# Nanobody variants against potassium voltage-gated channel subfamily H member 3

The target was potassium voltage-gated channel subfamily H member 3 from Arachnida, possibly a single domain of it.

Target sequence: MDAAIFIRVVPRHDSNFVLGNAQVPHLYPIVYCSDGFCDLTGFPRAQIMQKGSACTFLYGPETKEEHKQEIERALEKKMEHKLEVLLYKKGATAPFWCLLDIVPIKNEKHENVLFLVSTKDITKSKTDEMEMDDDGEDNGS

Starting nanobody, numbered sequentially along the chain: QVQLVESGGGLVQAGGSLRLSCAASGSISGILVMGWYRQAPGKQRELVAAIFDDGSITYADSVKGRFTLSRDNAKNTVYLQMNSLKPEDTAVYYCNVVANMLYWGQGTQVTVSS

Here is the predicted structure of the unmutated complex.
């Protein structure tokens, strides 16, 4: 009795994502990893494919506990959720800002069978926001 | 409706070889990955080998150089050639296909005796 899962995932050129098996509790093991995700995170696909789709292997010292709990809750509650979180590429000592988007994928019986976890490096956008907040104290002296 | 048909498991002496096959019957579109996982008694199911939509192949470190994954696109079939088998390769081997649906085979037992 195989579960039928309808997937409407259309990968884009620049999409960085994994698919997790939502039917294995707690770990939600990764069953697919896009090339973009490997390139973004710096982890080899073989290592990623042995991890869970919460992507806890990307956590580091500046990753906020409240954001880790948001990710865990979204997976446990099977809820669509999007957050900005500081994560770490393989071997990095400094974090990057990641826009993380968690989307439950359901079969025709409305059972959650996969998680689509998308990532985007938004560090440049965050840096640009900081620079735009500058009041411009220089008077052209 | 798609079904996965696995074959090729069995009992083999250490150092021997087996070839697993998994044929996907029915119409499949949008294949993202096809491959094999295994689960030994008391252990978690782990990836063995997978071929991705870009044609790349990933192997678990424990099987690199001994196992070879191949795909026959005309038959929607993947093969796992397992050489230099060790007792620690003993497990139930599961075919996996991720496409417009998620498919798992029922598993085939591989037992490697010393």
């Amino acid at each position: 009795m195989d579960a039928a899962i309808f997937i409407r995932v259309v990968p884009r050129h620049d999409s960085n994502f994994v698919l997790g098996n939502a039917q294995v509790p707690h770990l939600y093991p990764i069953v697919y990893c896009s090339d973009g995700f490997c390139d973004l995170t710096g982890f080899p696909r073989a290592q990623i494919m042995q991890k869970g789709s919460a992507c806890t292997f990307l956590y580091g010292p500046e990753t906020k506990e409240e954001h880790k709990q948001e990710i865990e809750r979204a997976l446990e509650k099977k809820m669509e959720h999007k957050l900005e979180v500081l994560l770490y590429k393989k071997g990095a000592t400094a974090p990057f800002w990641c826009l993380l988007d968690i989307v439950p994928i359901k079969n025709e019986k409305h059972e959650n069978v996969l998680f689509l976890v998308s990532t985007k490096d938004i560090t440049k956008s965050k840096t640009d926001e900081m620079e735009m907040d500058d009041d411009g104290e220089d008077n052209g002296s | 409706q798609v079904q996965l048909v696995e074959s090729g498991g069995g009992l083999v002496q250490a150092g021997g070889s087996l070839r697993l096959s998994c044929a996907a019957s029915g119409s499949i579109s949008g294949i993202l990955v096809m491959g094999w996982y295994r689960q030994a008694p008391g252990k978690q199911r782990e990836l063995v080998a997978a071929i991705f939509d870009d044609g790349s192949i990933t192997y678990a470190d424990s099987v690199k150089g001994r196992f070879t994954l191949s795909r026959d696109n005309a038959k929607n079939t993947v093969y796992l050639q397992m050489n230099s088998l060790k007792p620690e390769d003993t497990a139930v081997y599961y075919c996996n296909v991720v496409a417009n649906m998620l498919y798992w085979g029922q598993g085939t037992q591989v037992t490697v005796s010393s």

All structures and rankings here came from prediction, and no affinity was measured.

## Trial 1: L32I

The change L32I, in the binder's CDR1, ranked far lower than the starting design. L32 had rested against the target's Y32, a strand residue that happens to share its number. With isoleucine, the binder could not be placed on the target with confidence.

Leucine and isoleucine are equal in size and similarly hydrophobic, but isoleucine branches closer to the backbone. The result suggested that shape mattered beside the tyrosine ring, and that nonpolar character alone was not enough.

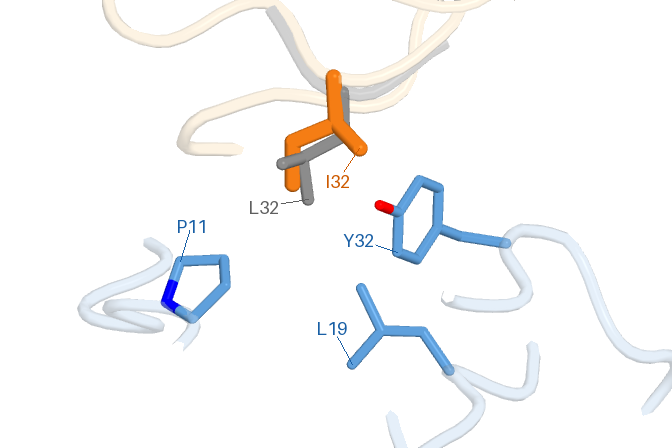
L32I, with the variant laid onto the earlier design's pose, showing the old side chain in gray, the new one in orange and target residues P11, L19 and Y32 in blue. The close-ups each come from a single predicted structure, whose polar contacts are dashed; the text follows the consensus of the predictions, so the two can differ.

## Trial 2: F52M

Replacing F52 in CDR2 with methionine gave a design that ranked far lower than the start. The phenylalanine had lain against the target's Y32 and the helix residues R45 and M49, bridging a strand and a helix. The variant yielded no reliable model of the complex.

A flat, rigid ring can pack against a tyrosine, a methionine and the long stem of an arginine at once. Methionine is also hydrophobic, but it is narrower and more flexible, and probably could not supply the same surface.

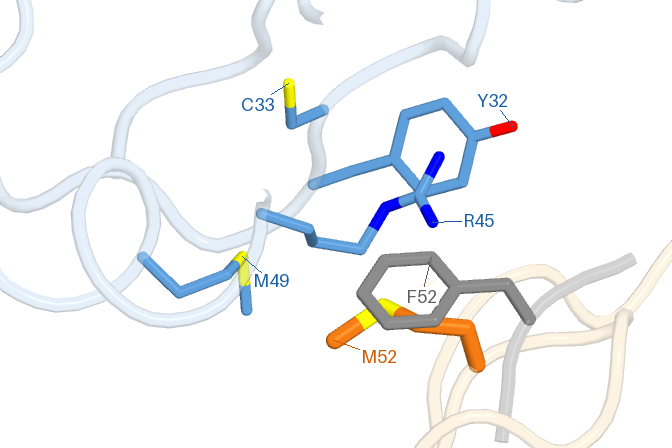
F52M, shown with target residues Y32, C33, R45 and M49.

## Trial 3: N100S

With N100S in CDR3, the ranking was essentially unchanged, and the starting design was retained. N100 had formed a backbone-to-backbone hydrogen bond with the target's I7. S100 only grazed A3, A4 and I7 in the target's N-terminal helix. The pose shifted, and the binder's M101 gained a contact with the target's A3.

Either the hydrogen bond contributed little, or the rearranged contacts made up for its loss.

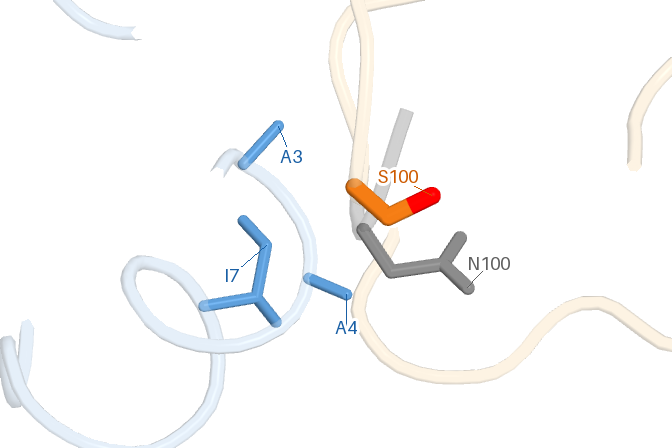
N100S, shown with target residues A3, A4 and I7.

## Trial 4: N100Y

N100Y ranked higher than the start and became the best design so far. The backbone hydrogen bond to the target's I7 again disappeared, and Y100 made only glancing contact with the target's F6 and L114.

An aromatic ring is a reasonable neighbor for those hydrophobic residues, but such light contact did not explain the gain. The tyrosine may instead have influenced how CDR3 settled against the target.

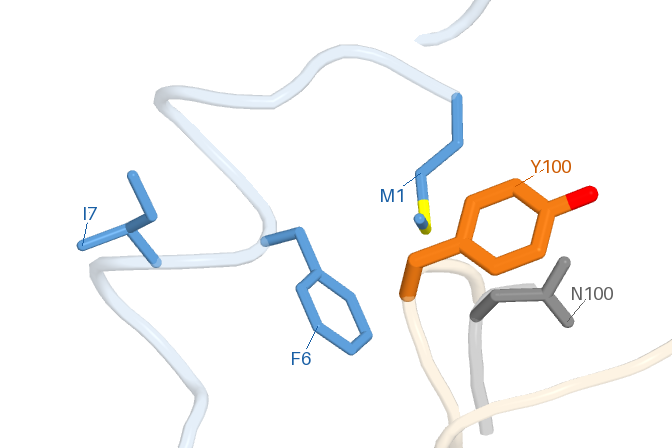
N100Y, shown with target residues M1, F6 and I7.

## Trial 5: L32R and D54E

Together, L32R in CDR1 and D54E in CDR2 ranked far lower than the best design so far, the N100Y variant. Beforehand, L32 had touched the target's Y32, and D54 had sat near the target's similarly charged D35. Afterwards, the binder's position was too uncertain to assign contacts.

Arginine brought a long, charged side chain to a nonpolar contact, while glutamate kept the negative charge at position 54 and extended its reach. Either could have been unfavorable, and the trial did not separate them.

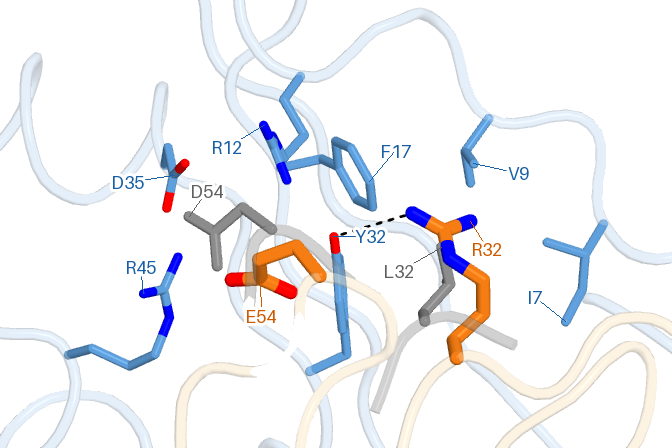
L32R and D54E, shown with target residues I7, V9, R12, F17, Y32, D35 and R45.

## Trial 6: L32G

Glycine in place of the binder's L32 ranked far lower than the best design so far. The change removed the side chain that had met the target's Y32, and no dependable binding arrangement was predicted.

Glycine would be expected both to leave a gap and to loosen CDR1. Taken with L32I, this pointed to a need for nonpolar bulk of a particular shape.

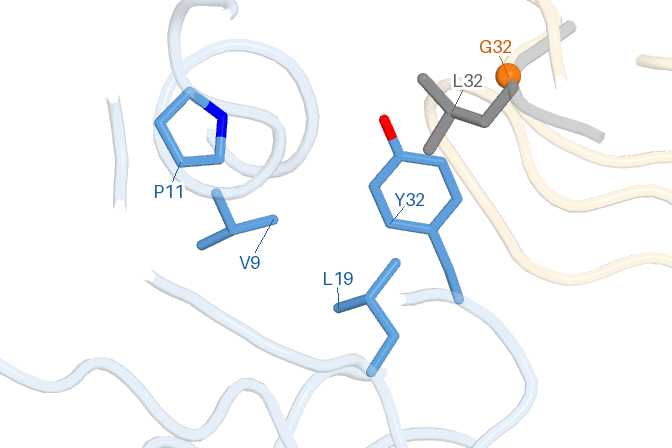
L32G, shown with target residues V9, P11, L19 and Y32.

## Trial 7: V98L

The CDR3 change V98L ranked lower than the best design so far. V98 had been in contact with V31 on a target strand. The longer leucine kept that contact and also reached the target's Y32.

The added contact therefore brought no advantage. The target's Y32 already had binder residues from CDR1 and CDR2 around it, so the extra bulk may have crowded a region that the compact valine fitted well.

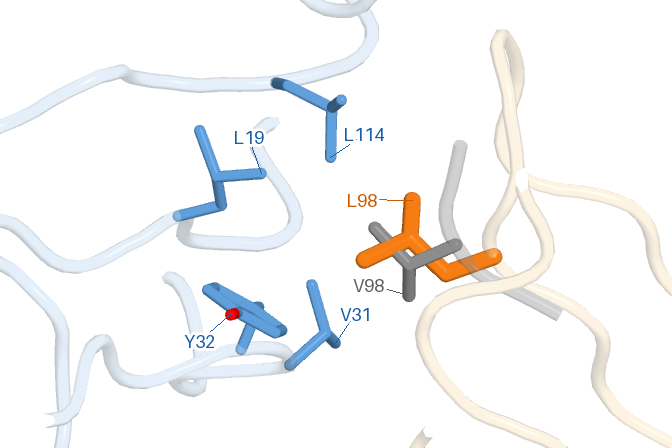
V98L, shown with target residues L19, V31, Y32 and L114.

## Trial 8: S29F and Y100D

A variant combining S29F in CDR1 with Y100D in CDR3 ranked far lower than the best design so far. Neither serine nor phenylalanine at position 29 touched the target consistently. At position 100, the tyrosine's faint contacts with the target's F6 and L114 gave way to aspartate lying against the target's I7.

A carboxylate beside isoleucine may lose water without gaining a polar partner, which could have been costly. The phenylalanine might also have altered CDR1 without touching the target, so the drop could not be assigned to one change.

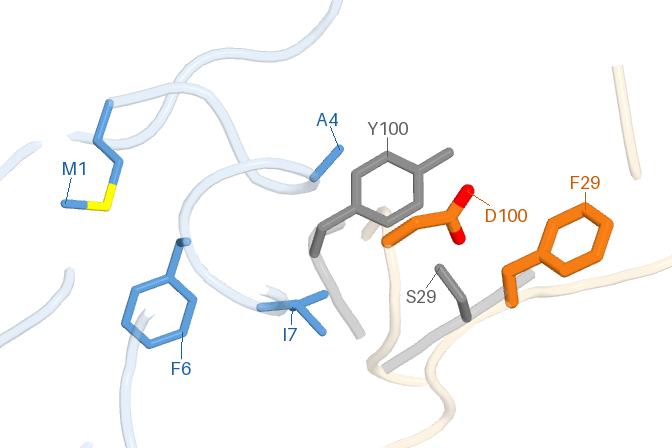
Y100D and S29F, shown with target residues M1, A4, F6 and I7.

## Trial 9: F52N and D53Y

The neighboring CDR2 changes F52N and D53Y ranked far lower as a pair. In the best design so far, F52 spanned the target's Y32, R45 and M49, while D53 only brushed Y32. The variant could not be positioned reliably.

Asparagine is small and polar, a poor chemical substitute for the phenyl ring, and a tyrosine one position along evidently did not compensate. This agreed with F52M, although D53Y may have carried a penalty of its own.

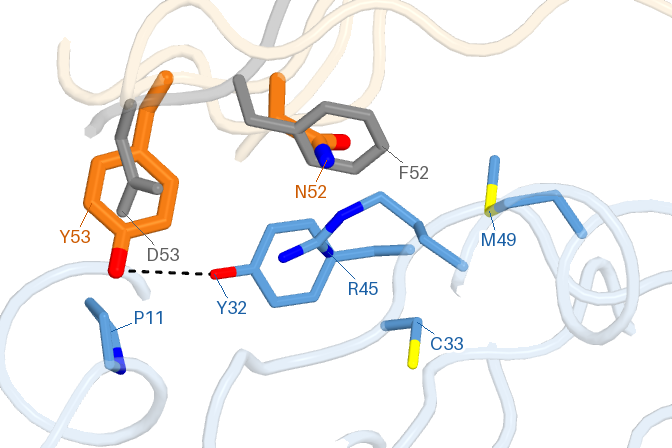
F52N and D53Y, shown with target residues P11, Y32, C33, R45 and M49.

## Trial 10: M101G

M101G in CDR3 ranked higher and joined N100Y in the best design so far. In the N100Y design, M101 had leaned against the target's loop residue N107 and strand residue V113. G101 gave up those contacts and only skimmed the target's L114. Elsewhere, the binder's L32 gained a contact with the target's F6.

Removing a side chain thus improved the prediction. Glycine takes little room and permits backbone angles that other residues disfavor, so it may have let CDR3 turn more comfortably and the neighboring loops seat better.

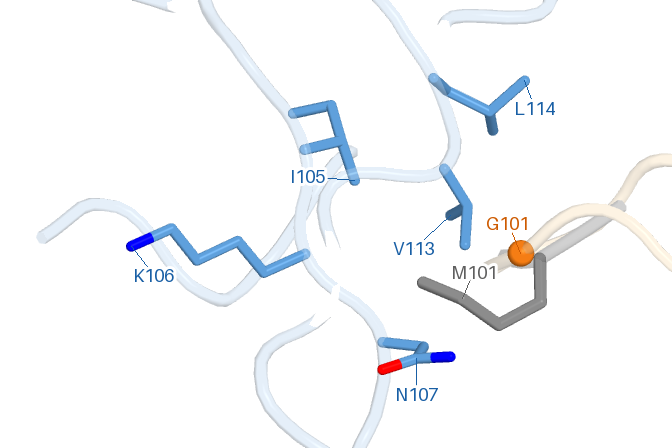
M101G, shown with target residues I105, K106, N107, V113 and L114.

## Trial 11: A99R

A99R in CDR3 ranked about level with the best design so far and was not carried forward. A99 had lightly touched the target's F6, whereas R99 had no persistent partner on the target. The binder's Y103 gained a hydrogen bond to the target's E108, and its L32 lost the contact with F6.

The arginine was probably tolerated because it stayed largely outside the interface. The gain and loss elsewhere may have offset each other, or both may have been minor.

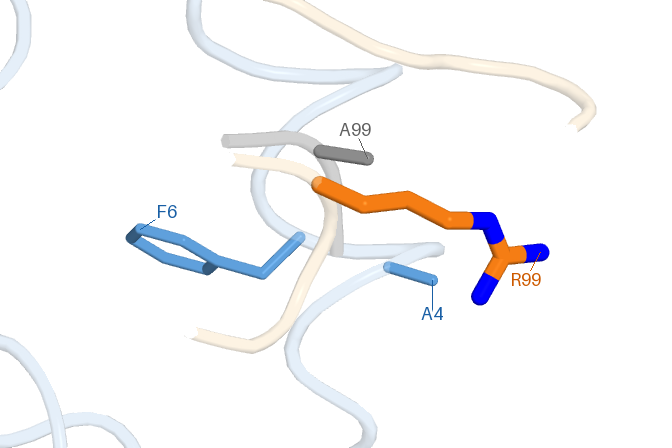
A99R, shown with target residues A4 and F6.

## Trial 12: Y100N and G101E

Making Y100N and G101E together in CDR3 produced a design that ranked lower than the best design so far. Y100 had by then had no consistent contact with the target, and the restored asparagine just reached the target's A3 and I7. E101 replaced glycine's slight contact with the target's L114 by resting against the target's N107 and hydrogen bonding to it.

The new hydrogen bond was not enough to hold the ranking. Both changes undid earlier gains, so both may have contributed. Methionine and glutamate at position 101 had each engaged N107 in designs that ranked below the glycine version, suggesting that this contact was of limited value.

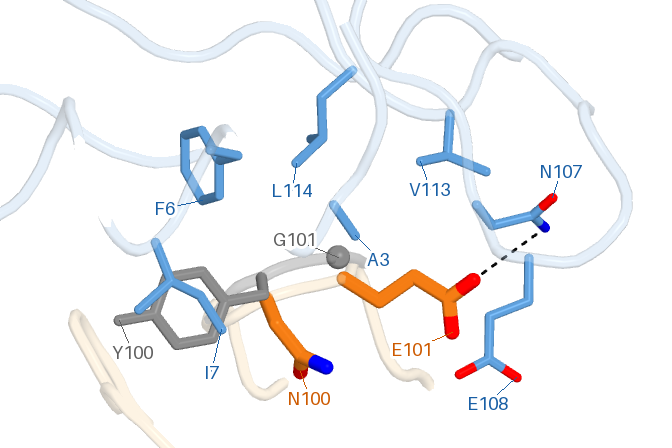
Y100N and G101E, shown with target residues A3, F6, I7, N107, E108, V113 and L114.

## Trial 13: L32F and D53N

L32F in CDR1, paired with D53N in CDR2, ranked far lower. In the best design so far, L32 contacted the target's F6 and Y32, and D53 formed a hydrogen bond with that tyrosine. No trustworthy arrangement of the complex emerged for the variant.

Phenylalanine may have been too large or rigid for the space that leucine occupied. Asparagine can still form hydrogen bonds, but it is a weaker acceptor than aspartate. Both changes affected partners of the target's Y32, and their effects could not be told apart.

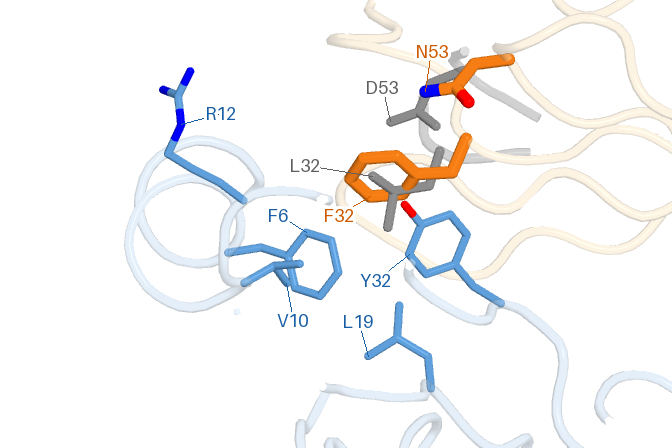
L32F and D53N, shown with target residues F6, V10, R12, L19 and Y32.

## Trial 14: L32V and Y100S

The combination of L32V in CDR1 and Y100S in CDR3 ranked far lower than the best design so far. V32 kept leucine's contact with the target's Y32 but exchanged the target's F6 for R12. S100 made marginal contacts with the target's A3, A4, I7 and E108, where tyrosine had made none consistently. The hydrogen bond from the binder's D53 to the target's Y32 was lost.

Valine, like isoleucine, branches next to the backbone and may have fitted poorly for the same reason. Serine had earlier only matched asparagine at position 100, which tyrosine surpassed, so that change could also have lowered the ranking.

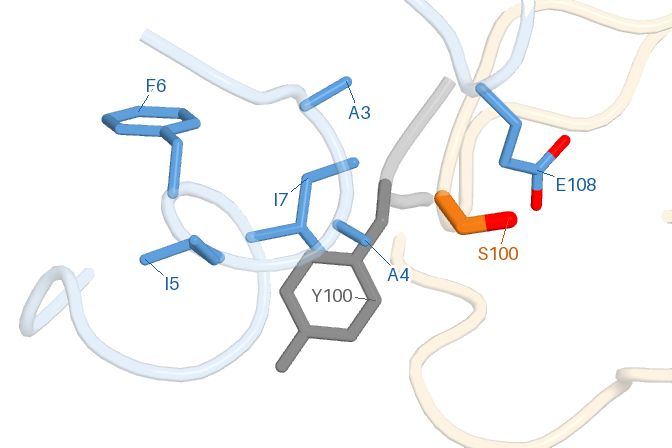
Y100S, shown with target residues A3, A4, I5, F6, I7 and E108.

## Trial 15: Y100T and L102V

Y100T and L102V, both in CDR3, ranked higher together and were added to M101G in the best design so far. Whereas Y100 had lacked a regular partner, T100 nestled against the target's A3 and I7. V102 kept leucine's contacts with the target's N21 and V31 but no longer reached L114. The binder's L32 lost its contact with the target's F6, and D53 lost its hydrogen bond to the target's Y32.

Threonine has a methyl group that serine lacks and carries no charge, which may have suited the nonpolar face of the N-terminal helix. The shorter valine may have fitted the strand surface more easily. Neither change was tested alone, so the gain belonged to the pair. It also suggested that the two interactions lost elsewhere were dispensable.

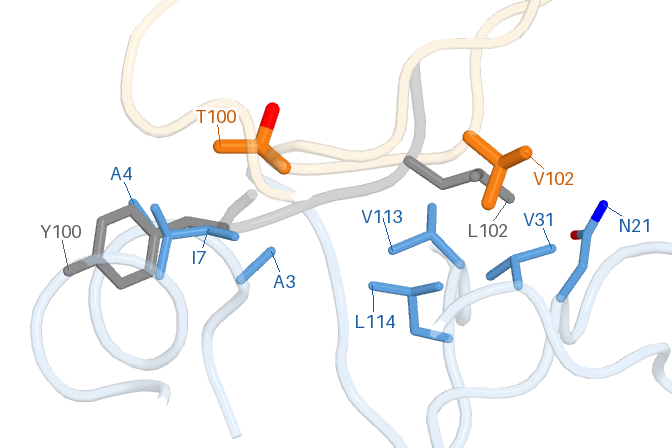
L102V and Y100T, shown with target residues A3, A4, I7, N21, V31, V113 and L114.

## Overall best design

The design from trial 15 was the overall best. It ranked far higher than the start and had a confidently predicted interface. Its net changes, N100T, M101G and L102V, all lay in CDR3.

Final sequence: QVQLVESGGGLVQAGGSLRLSCAASGSISGILVMGWYRQAPGKQRELVAAIFDDGSITYADSVKGRFTLSRDNAKNTVYLQMNSLKPEDTAVYYCNVVATGVYWGQGTQVTVSS

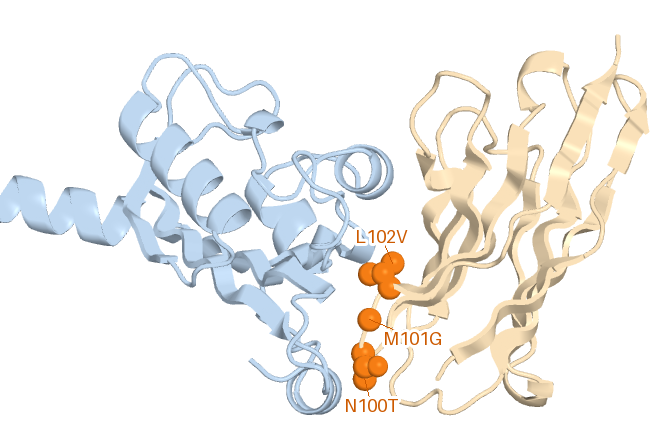
The whole final complex, with the target in pale blue, the binder in pale orange and the side chains that differ from the start as orange spheres.

## What the predictions favored

The modelled interface centered on the target's Y32, which met the binder's L32, V33 and F52. The predictions favored leucine at position 32 and the phenyl ring at position 52, which also covered the target's R45 and M49. Every variant that replaced either residue ranked far lower, including the conservative single changes. The binder's L47 contacted the target's M49 and its T58 contacted R45 and A46, although these positions and V33 were never varied. The binder's D54 remained near the target's D35, and removing that like-charge pairing was not tested.

In CDR3, the predictions favored compact residues: valine at 98 against the target's V31, glycine at 101, and, as a pair, threonine at 100 against A3 and I7 with valine at 102 against N21 and V31. They argued against extra bulk at 98 and, less certainly, against acidic residues at 100 or 101, which were tried only alongside other changes. Added contacts or hydrogen bonds were not in themselves a sign of progress. The favored design preserved the hydrophobic packing around the target's Y32 and reshaped CDR3 with small, uncharged residues.